Student: How does a nanobody grip a surface where acidic side chains, which are costly to pull out of water, sit beside oily and aromatic ones? That is the problem posed by this site on a Rap1a immunity protein domain-containing protein from Sphingomonas sanxanigenens.

The target sequence is MLPLGGGVLAQPKPARSFYASTVTASFLAGSCEGTKLDPLEADFCSGYIIGVYDALSLNGLICPSAASTTMQAVAIGRKEILDHPERWDRNPSVLVRDALKRAFPCR

The starting nanobody is QVQLQESGGGLVQAGGSLRLSCAVSGILVSAAWMYWYRQAPGKQRELVAIITRLGMLYYADSAKGRFTISRDNTKNTVYLQMDNLKPEDTAVYYCNALRRLREYWGQGTQVTVSS

This is the structural model for those sequences.
């Protein structure tokens, strides 16, 4: 059975897209590479990662323990984004999510 | 005030080479993440290459093996060496800088690759 052409999806062409912020993986990596001499970039990097961490944890998508710390999560996310330049064209929250899921798996 | 000025574009036959330059003032290229983007007519702007302030490199799949990003901190200039050019590489090439959560853009330089 051949798929119908664009007529099913294209004719009324509703604007169906996932909306995400304009923050790119390379933008986040740039802030996470930030030096200790410029806290603005470091604070953005940490805040971004903490936001993803909280959203995942509170929705049961990662399972930190009582021994887990916020700064551990930041270090994990920061390392993931900086260690994988081949992924800097991707969505940054996906990269951080995948790293945090590996670090804080739910059983 | 930060300014980025690209140069070195032009018309070249397929298989040829060009070197693009991005002269930067107002910030140090060594303190910024430096990018090359390109935009073909009717298409979205696409990322081509990155050099970070620590010297890490990124290349899009379309650029790997053919393009090389580099910088000269003494001249405060970033380069894109483009080898084995193809008609699909025809685009306006833009230099872009990221520093302290701000992005800066050049005006672009036209690269046209004829068959």

Tutor: Every structure and outcome we discuss comes from computation, not experiment. Numbering runs sequentially along each chain, with no antibody scheme. Each design makes one substitution in the binder and is compared with the running best, initially the starting nanobody.

Student: Binder Arg53, in CDR2, forms salt bridges with target Glu33 and Glu41 and a hydrogen bond to the Gly30 backbone. Does Arg53→Pro show enhanced predicted affinity over the running best?

Tutor: No, greatly diminished, and no reliable binding pose emerges. Proline has no charge to offer the glutamates, and its ring may distort the loop.

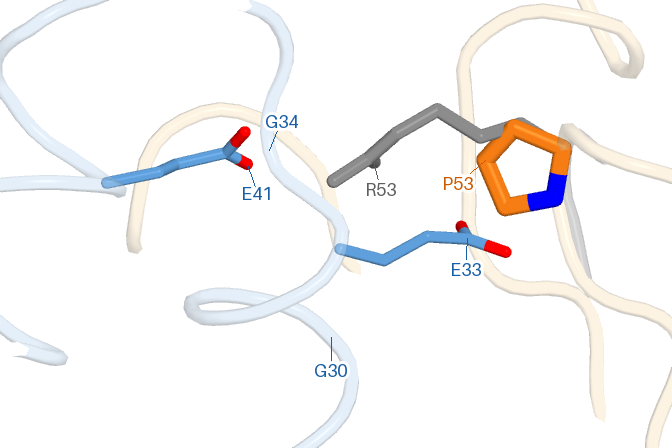
Arg53→Pro overlaid on the earlier pose near Gly30, Glu33 and Glu41, with the old side chain gray, the new one orange and target residues blue. Here and below, any dashes link polar atoms that lie close in one sampled model; some don't hold up in repeat predictions, and the text doesn't count them.

Student: Trp33, in CDR1, lies against target Ser26, Ala29, Gly30, Glu33 and Trp88, and hydrogen-bonds to Glu33. Is Trp33→Phe expected to increase affinity?

Tutor: No real change is expected, so tryptophan stays. Phenylalanine gives up Ser26 and the hydrogen bond but keeps the rest, while binder Tyr58 picks up target Pro85. A large nonpolar ring seems to do most of the job.

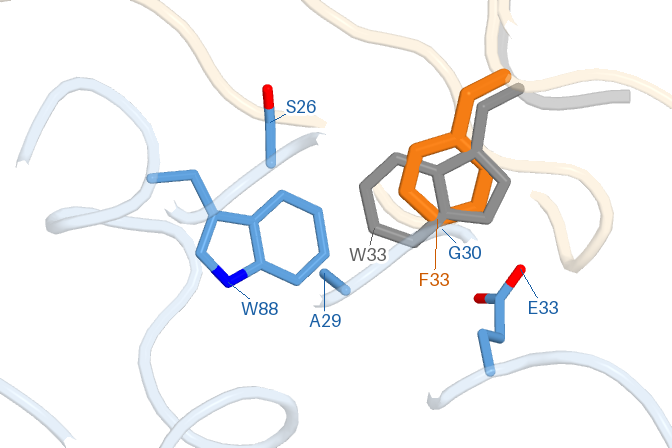
Trp33→Phe with target Ser26, Ala29, Gly30, Glu33 and Trp88.

Student: Tyr58, in CDR2, rests on target Glu86 and Asp89 and hydrogen-bonds to Asp89. Tell me whether Tyr58→Arg is predicted to gain or lose affinity.

Tutor: It loses a great deal, and its placement becomes uncertain. Positive charge looks suited to those acids, but a flexible chain apparently cannot replace the flat ring.

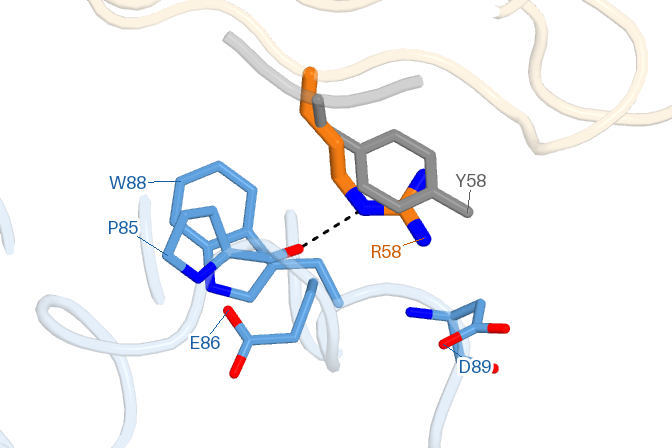
Tyr58→Arg with target Pro85, Glu86, Trp88 and Asp89.

Student: Does Tyr58→Ser, at the same spot beside Glu86 and Asp89, enhance predicted affinity?

Tutor: No, it diminishes it. Serine touches target Pro85 and Trp88 and hydrogen-bonds to the Pro85 backbone, while binder Arg53 stops packing against target Glu33. The short side chain probably cannot cover tyrosine's ground.

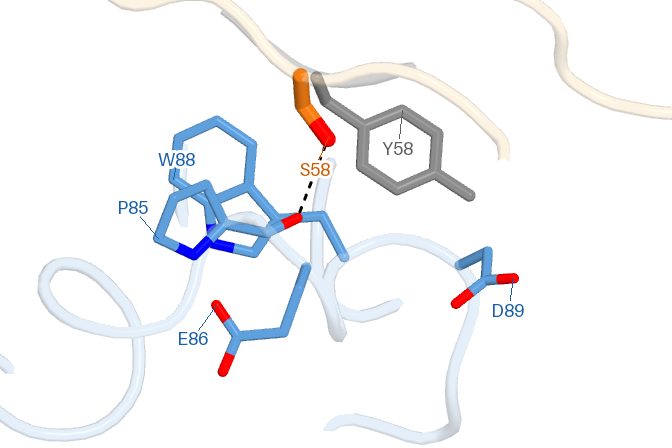
Tyr58→Ser with target Pro85, Glu86, Trp88 and Asp89.

Student: Met56, in CDR2, leans on target Pro85 and Trp88. Is Met56→Asp expected to increase affinity?

Tutor: No, a decrease is expected. Aspartate loses that packing and sits near target Glu33, where like charges probably repel. Elsewhere, binder Tyr58 and Glu103 gain contact with target Pro85 and Phe27 respectively, while binder Arg53 and Arg100 lose packing against target Glu33 and Asp38.

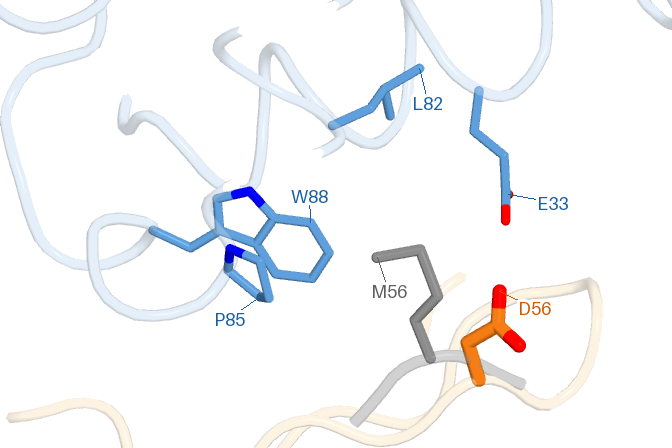
Met56→Asp with target Glu33, Leu82, Pro85 and Trp88.

Student: Leu98, in CDR3, sits against target Phe27. Does Leu98→Asn gain or lose predicted affinity?

Tutor: It loses heavily, leaving no trustworthy pose. Asparagine is similar in size, so its polar amide is the likely trouble beside an aromatic ring.

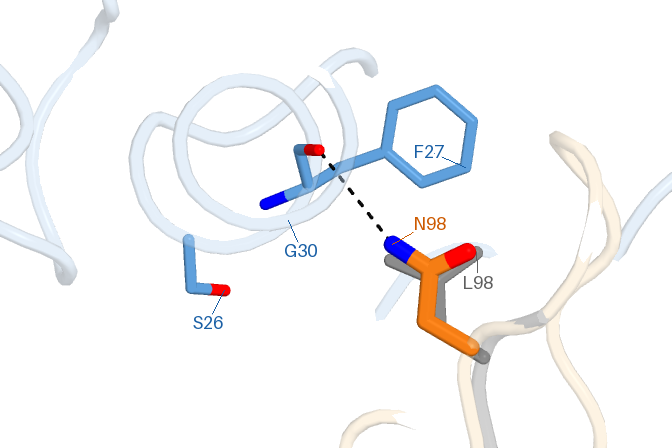
Leu98→Asn with target Ser26, Phe27 and Gly30.

Student: Back to Tyr58, against target Glu86 and Asp89. Does Tyr58→Thr show enhanced predicted affinity?

Tutor: No, sharply diminished, without a dependable pose. Again the missing ring is the likely cause, though the contacts don't explain why threonine fares worse than serine.

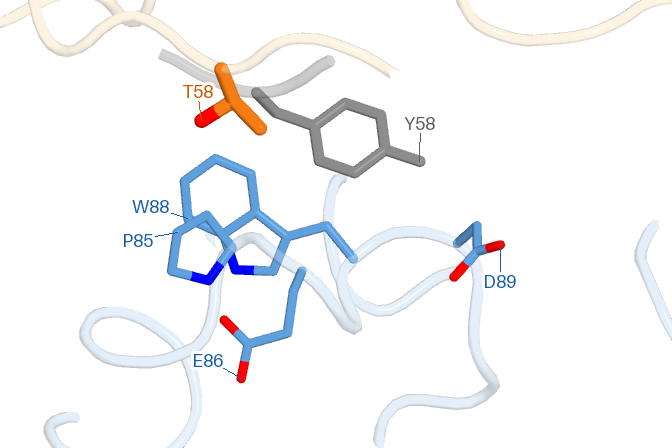
Tyr58→Thr with target Pro85, Glu86, Trp88 and Asp89.

Student: Arg100, in CDR3, touches target Asp38 and Leu40, forms a salt bridge with Asp38, and hydrogen-bonds to Glu41 through its backbone. Is Arg100→Lys expected to increase affinity?

Tutor: No, a decrease is expected. Lysine keeps the backbone bond and still touches Asp38, but the salt bridge and Leu40 contact disappear. Arginine's broad guanidinium group seems to matter beyond its charge.

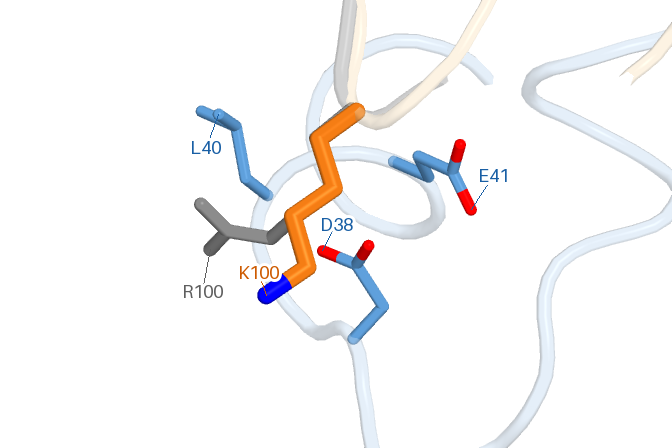
Arg100→Lys with target Asp38, Leu40 and Glu41.

Student: Return to Met56, on target Pro85 and Trp88. Tell me whether Met56→Val is predicted to gain or lose affinity.

Tutor: It gains, and becomes the running best. Valine touches the same residues, so the contacts alone don't explain it. Perhaps a compact nonpolar side chain meets those rings with less flexibility to give up.

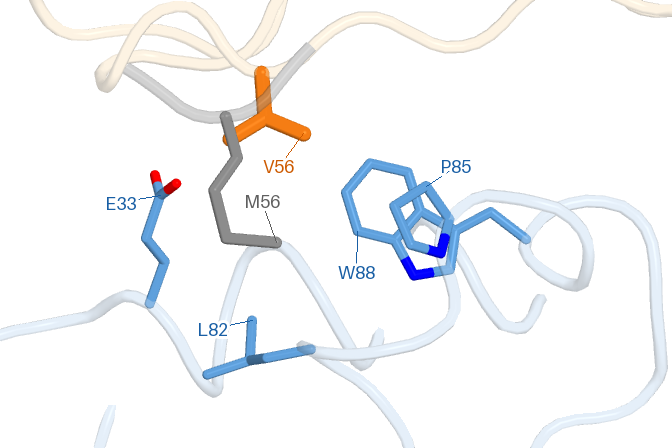
Met56→Val with target Glu33, Leu82, Pro85 and Trp88.

Student: Thr52, in CDR2, hydrogen-bonds to target Glu33 and touches Trp88. Does Thr52→His enhance predicted affinity over the running best?

Tutor: No, it falls steeply, and the binder finds no convincing position. The ring may be too bulky for the space between those residues.

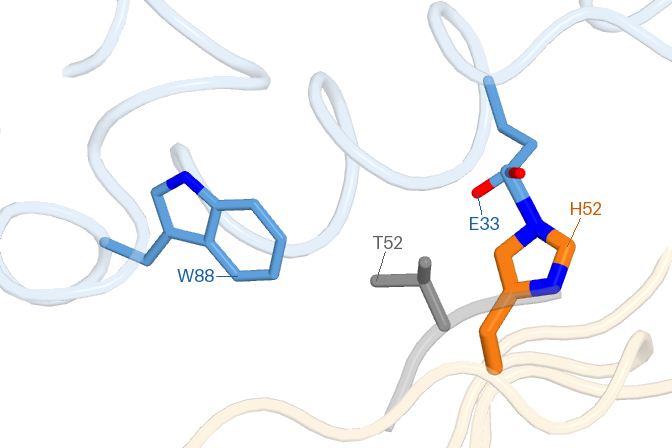
Thr52→His with target Glu33 and Trp88.

Student: Is Thr52→Ser, between the same Glu33 and Trp88, expected to increase affinity?

Tutor: Yes, an increase is expected, and serine joins Val56 in the running best. It keeps threonine's contacts, and the backbone of binder Leu54 now hydrogen-bonds to target Glu33. Shedding a methyl group may let the loop settle closer.

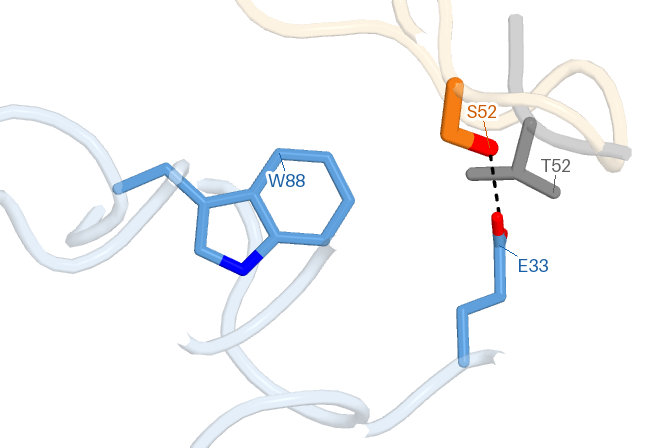
Thr52→Ser with target Glu33 and Trp88.

Student: Glu103, in CDR3, only grazes target Phe27. Does Glu103→His gain or lose predicted affinity?

Tutor: It gains, so His103 is carried forward too. Histidine packs against Phe27, plausibly because a ring suits that neighbor better than a carboxylate does. Removing negative charge near an acidic target may also help.

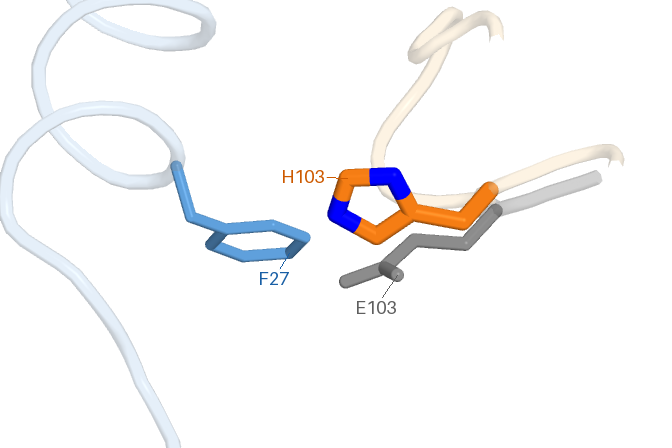
Glu103→His with target Phe27.

Student: Binder Arg53 now has a backbone hydrogen bond with target Glu33 and a salt bridge with Glu41. Does Arg53→Pro show enhanced predicted affinity in this setting?

Tutor: No, greatly diminished again, with no credible pose. Proline forfeits the salt bridge and lacks a backbone NH to donate, so charge and backbone effects could both contribute.

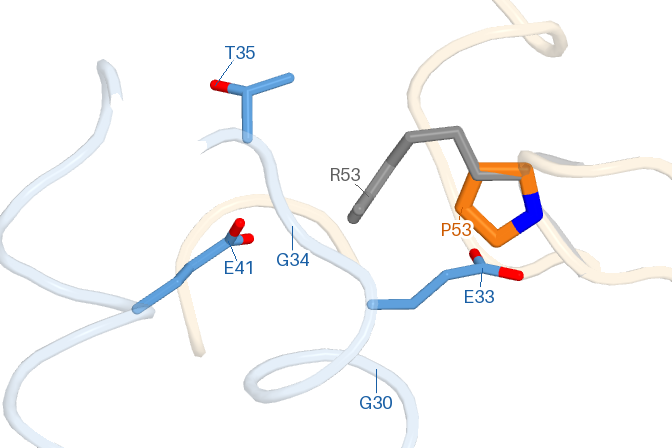
Arg53→Pro overlaid on the earlier pose near target Gly30, Glu33, Gly34 and Glu41.

Student: Arg99, in CDR3, just brushes target Glu41. Is Arg99→Phe expected to increase affinity?

Tutor: No appreciable change is expected, and arginine stays. Phenylalanine makes no lasting contact, although binder Leu101 gains one with target Glu41. This side chain seems peripheral.

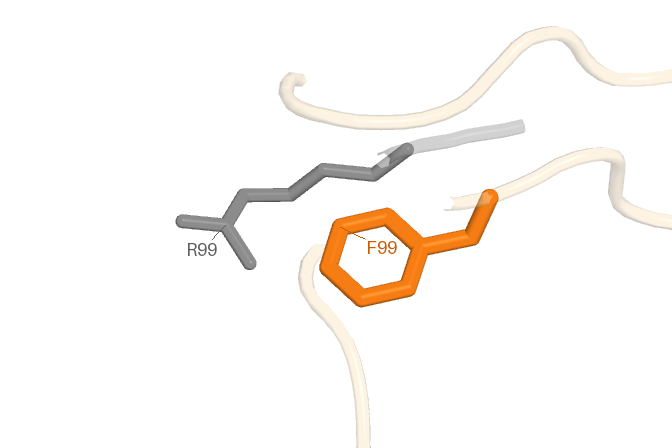
Arg99→Phe, with no target residue near enough to draw.

Student: Leu101, in CDR3, nestles against target Phe27, Leu40 and Phe44. Tell me whether Leu101→Thr is predicted to gain or lose affinity.

Tutor: It loses badly, and no clear binding mode remains. Shorter and more polar, threonine probably leaves this oily patch poorly filled.

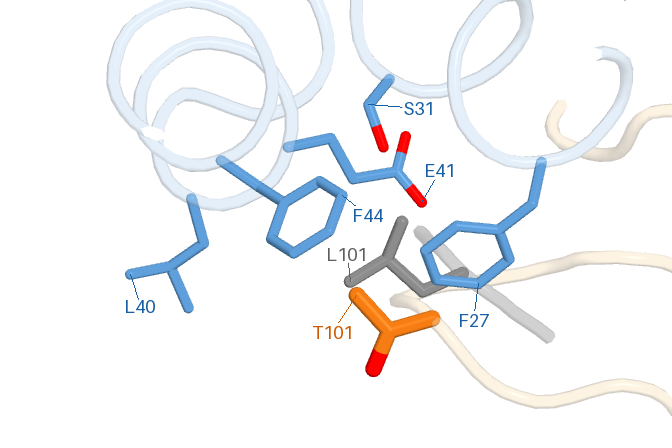
Leu101→Thr with target Phe27, Leu40, Glu41 and Phe44.

Student: Ile50, in CDR2, contacts target Trp88. Does Ile50→Phe enhance predicted affinity?

Tutor: No, it drops sharply, and the pose is unreliable. Both side chains are hydrophobic, so shape is the likely issue: the larger ring may crowd Trp88.

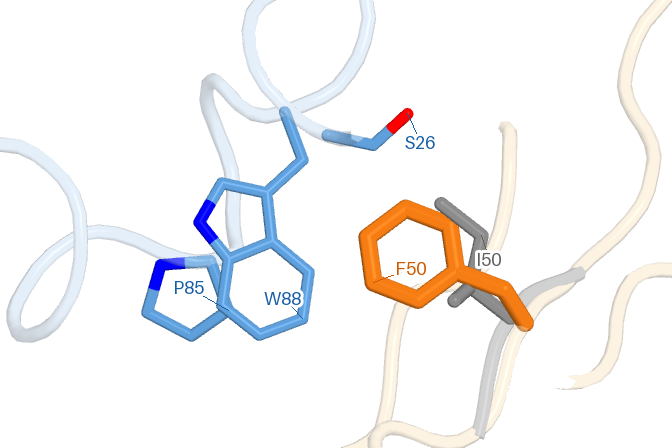
Ile50→Phe overlaid on the earlier pose near target Ser26, Pro85 and Trp88.

Student: Binder Trp33 still covers target Ser26, Ala29, Gly30, Glu33 and Trp88, with its hydrogen bond to Glu33. Is Trp33→His expected to increase affinity?

Tutor: No, a decrease is expected. Histidine keeps Ser26, Ala29 and Gly30 but loses Glu33 and Trp88, both of which phenylalanine reached. Binder Arg53 gains packing against target Glu33, and binder Arg99 forms salt bridges with target Asp38 and Glu41, but these apparently cannot make up for a smaller, more polar ring.

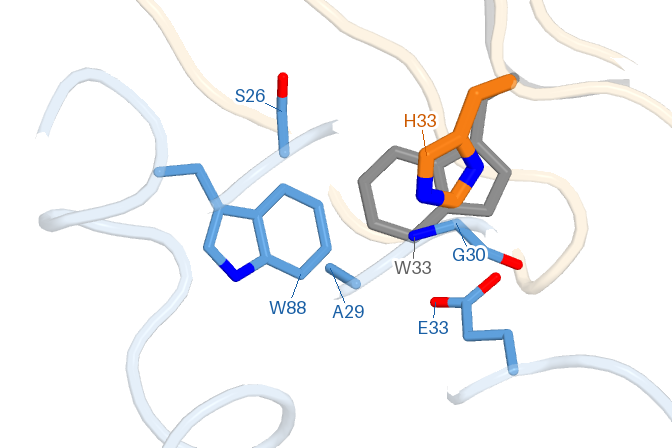
Trp33→His with target Ser26, Ala29, Gly30, Glu33 and Trp88.

Student: Consider Leu98 again, against target Phe27. Does Leu98→Glu gain or lose predicted affinity?

Tutor: It loses greatly, with no well-defined pose. As with asparagine, the likely cost is burying a polar group against Phe27, this time a charged one.

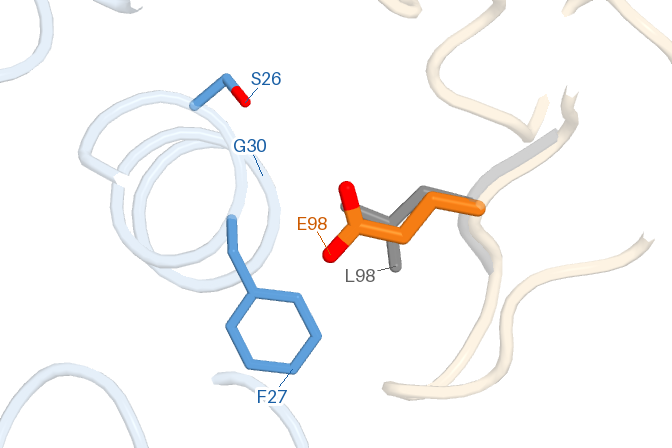
Leu98→Glu overlaid on the earlier pose near target Ser26, Phe27 and Gly30.

Student: Arg100 still pairs with target Asp38, touches Leu40 and bonds to Glu41 through its backbone. Does Arg100→Gly show enhanced predicted affinity?

Tutor: No, greatly diminished. Glycine retains only the backbone bond. Binder Arg99 takes over the Asp38 salt bridge, and binder Arg53 and Leu101 gain packing on target Glu33 and Glu41. However, binder Tyr35 loses its hydrogen bond to target Ser26, and binder Leu47 and Ser52 lose contact with target Asp89 and Trp88. Arg100 may therefore help seat the whole nanobody.

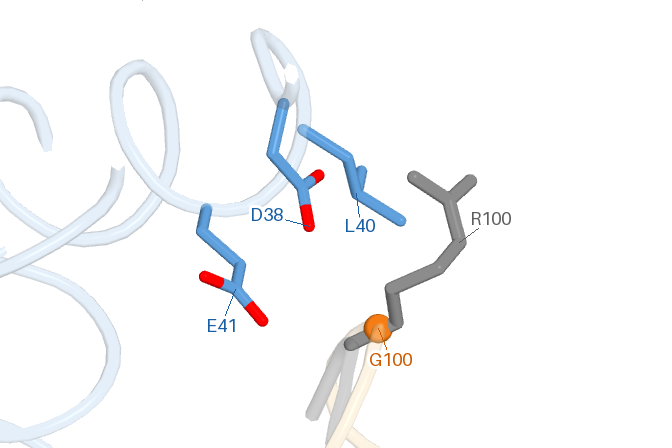
Arg100→Gly with target Asp38, Leu40 and Glu41.

Student: Which design is best overall?

Tutor: The one combining Met56→Val, Thr52→Ser and Glu103→His. It is predicted to bind far better than the start, with a confidently modelled interface.

Its sequence is QVQLQESGGGLVQAGGSLRLSCAVSGILVSAAWMYWYRQAPGKQRELVAIISRLGVLYYADSAKGRFTISRDNTKNTVYLQMDNLKPEDTAVYYCNALRRLRHYWGQGTQVTVSS

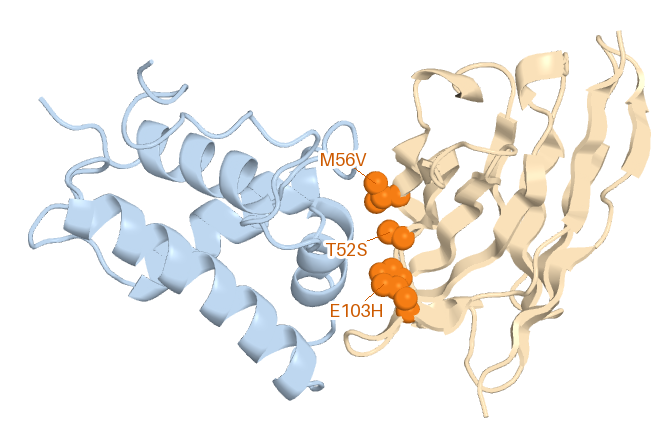
The final complex, with the target pale blue, the binder pale orange and the side chains that differ from the start as orange spheres.

Student: So what does this target want from a binder?

Tutor: The predictions favor close-fitting nonpolar side chains on its rings. Binder Leu98 and Leu101 cover the patch around target Phe27, with His103 alongside. Around target Trp88, they favor Ile50, a compact Val56 and a large aromatic at binder position 33, where phenylalanine does about as well as tryptophan.

For the target's acids, they favor well-placed partners: binder Arg53 for Glu41, Arg100 for Asp38, Tyr58 for Asp89, and a small hydroxyl at 52 that, with the nearby CDR2 backbone, meets Glu33. Binder Tyr35 and framework Leu47 also make contact, but no design tests them.

They argue against polar replacements at binder positions 98 and 101, extra bulk at 50 or 52, proline at 53, negative charge at 56, and giving up Tyr58 or Arg100. Even on this acidic surface, positive charge appears to be no substitute for fit.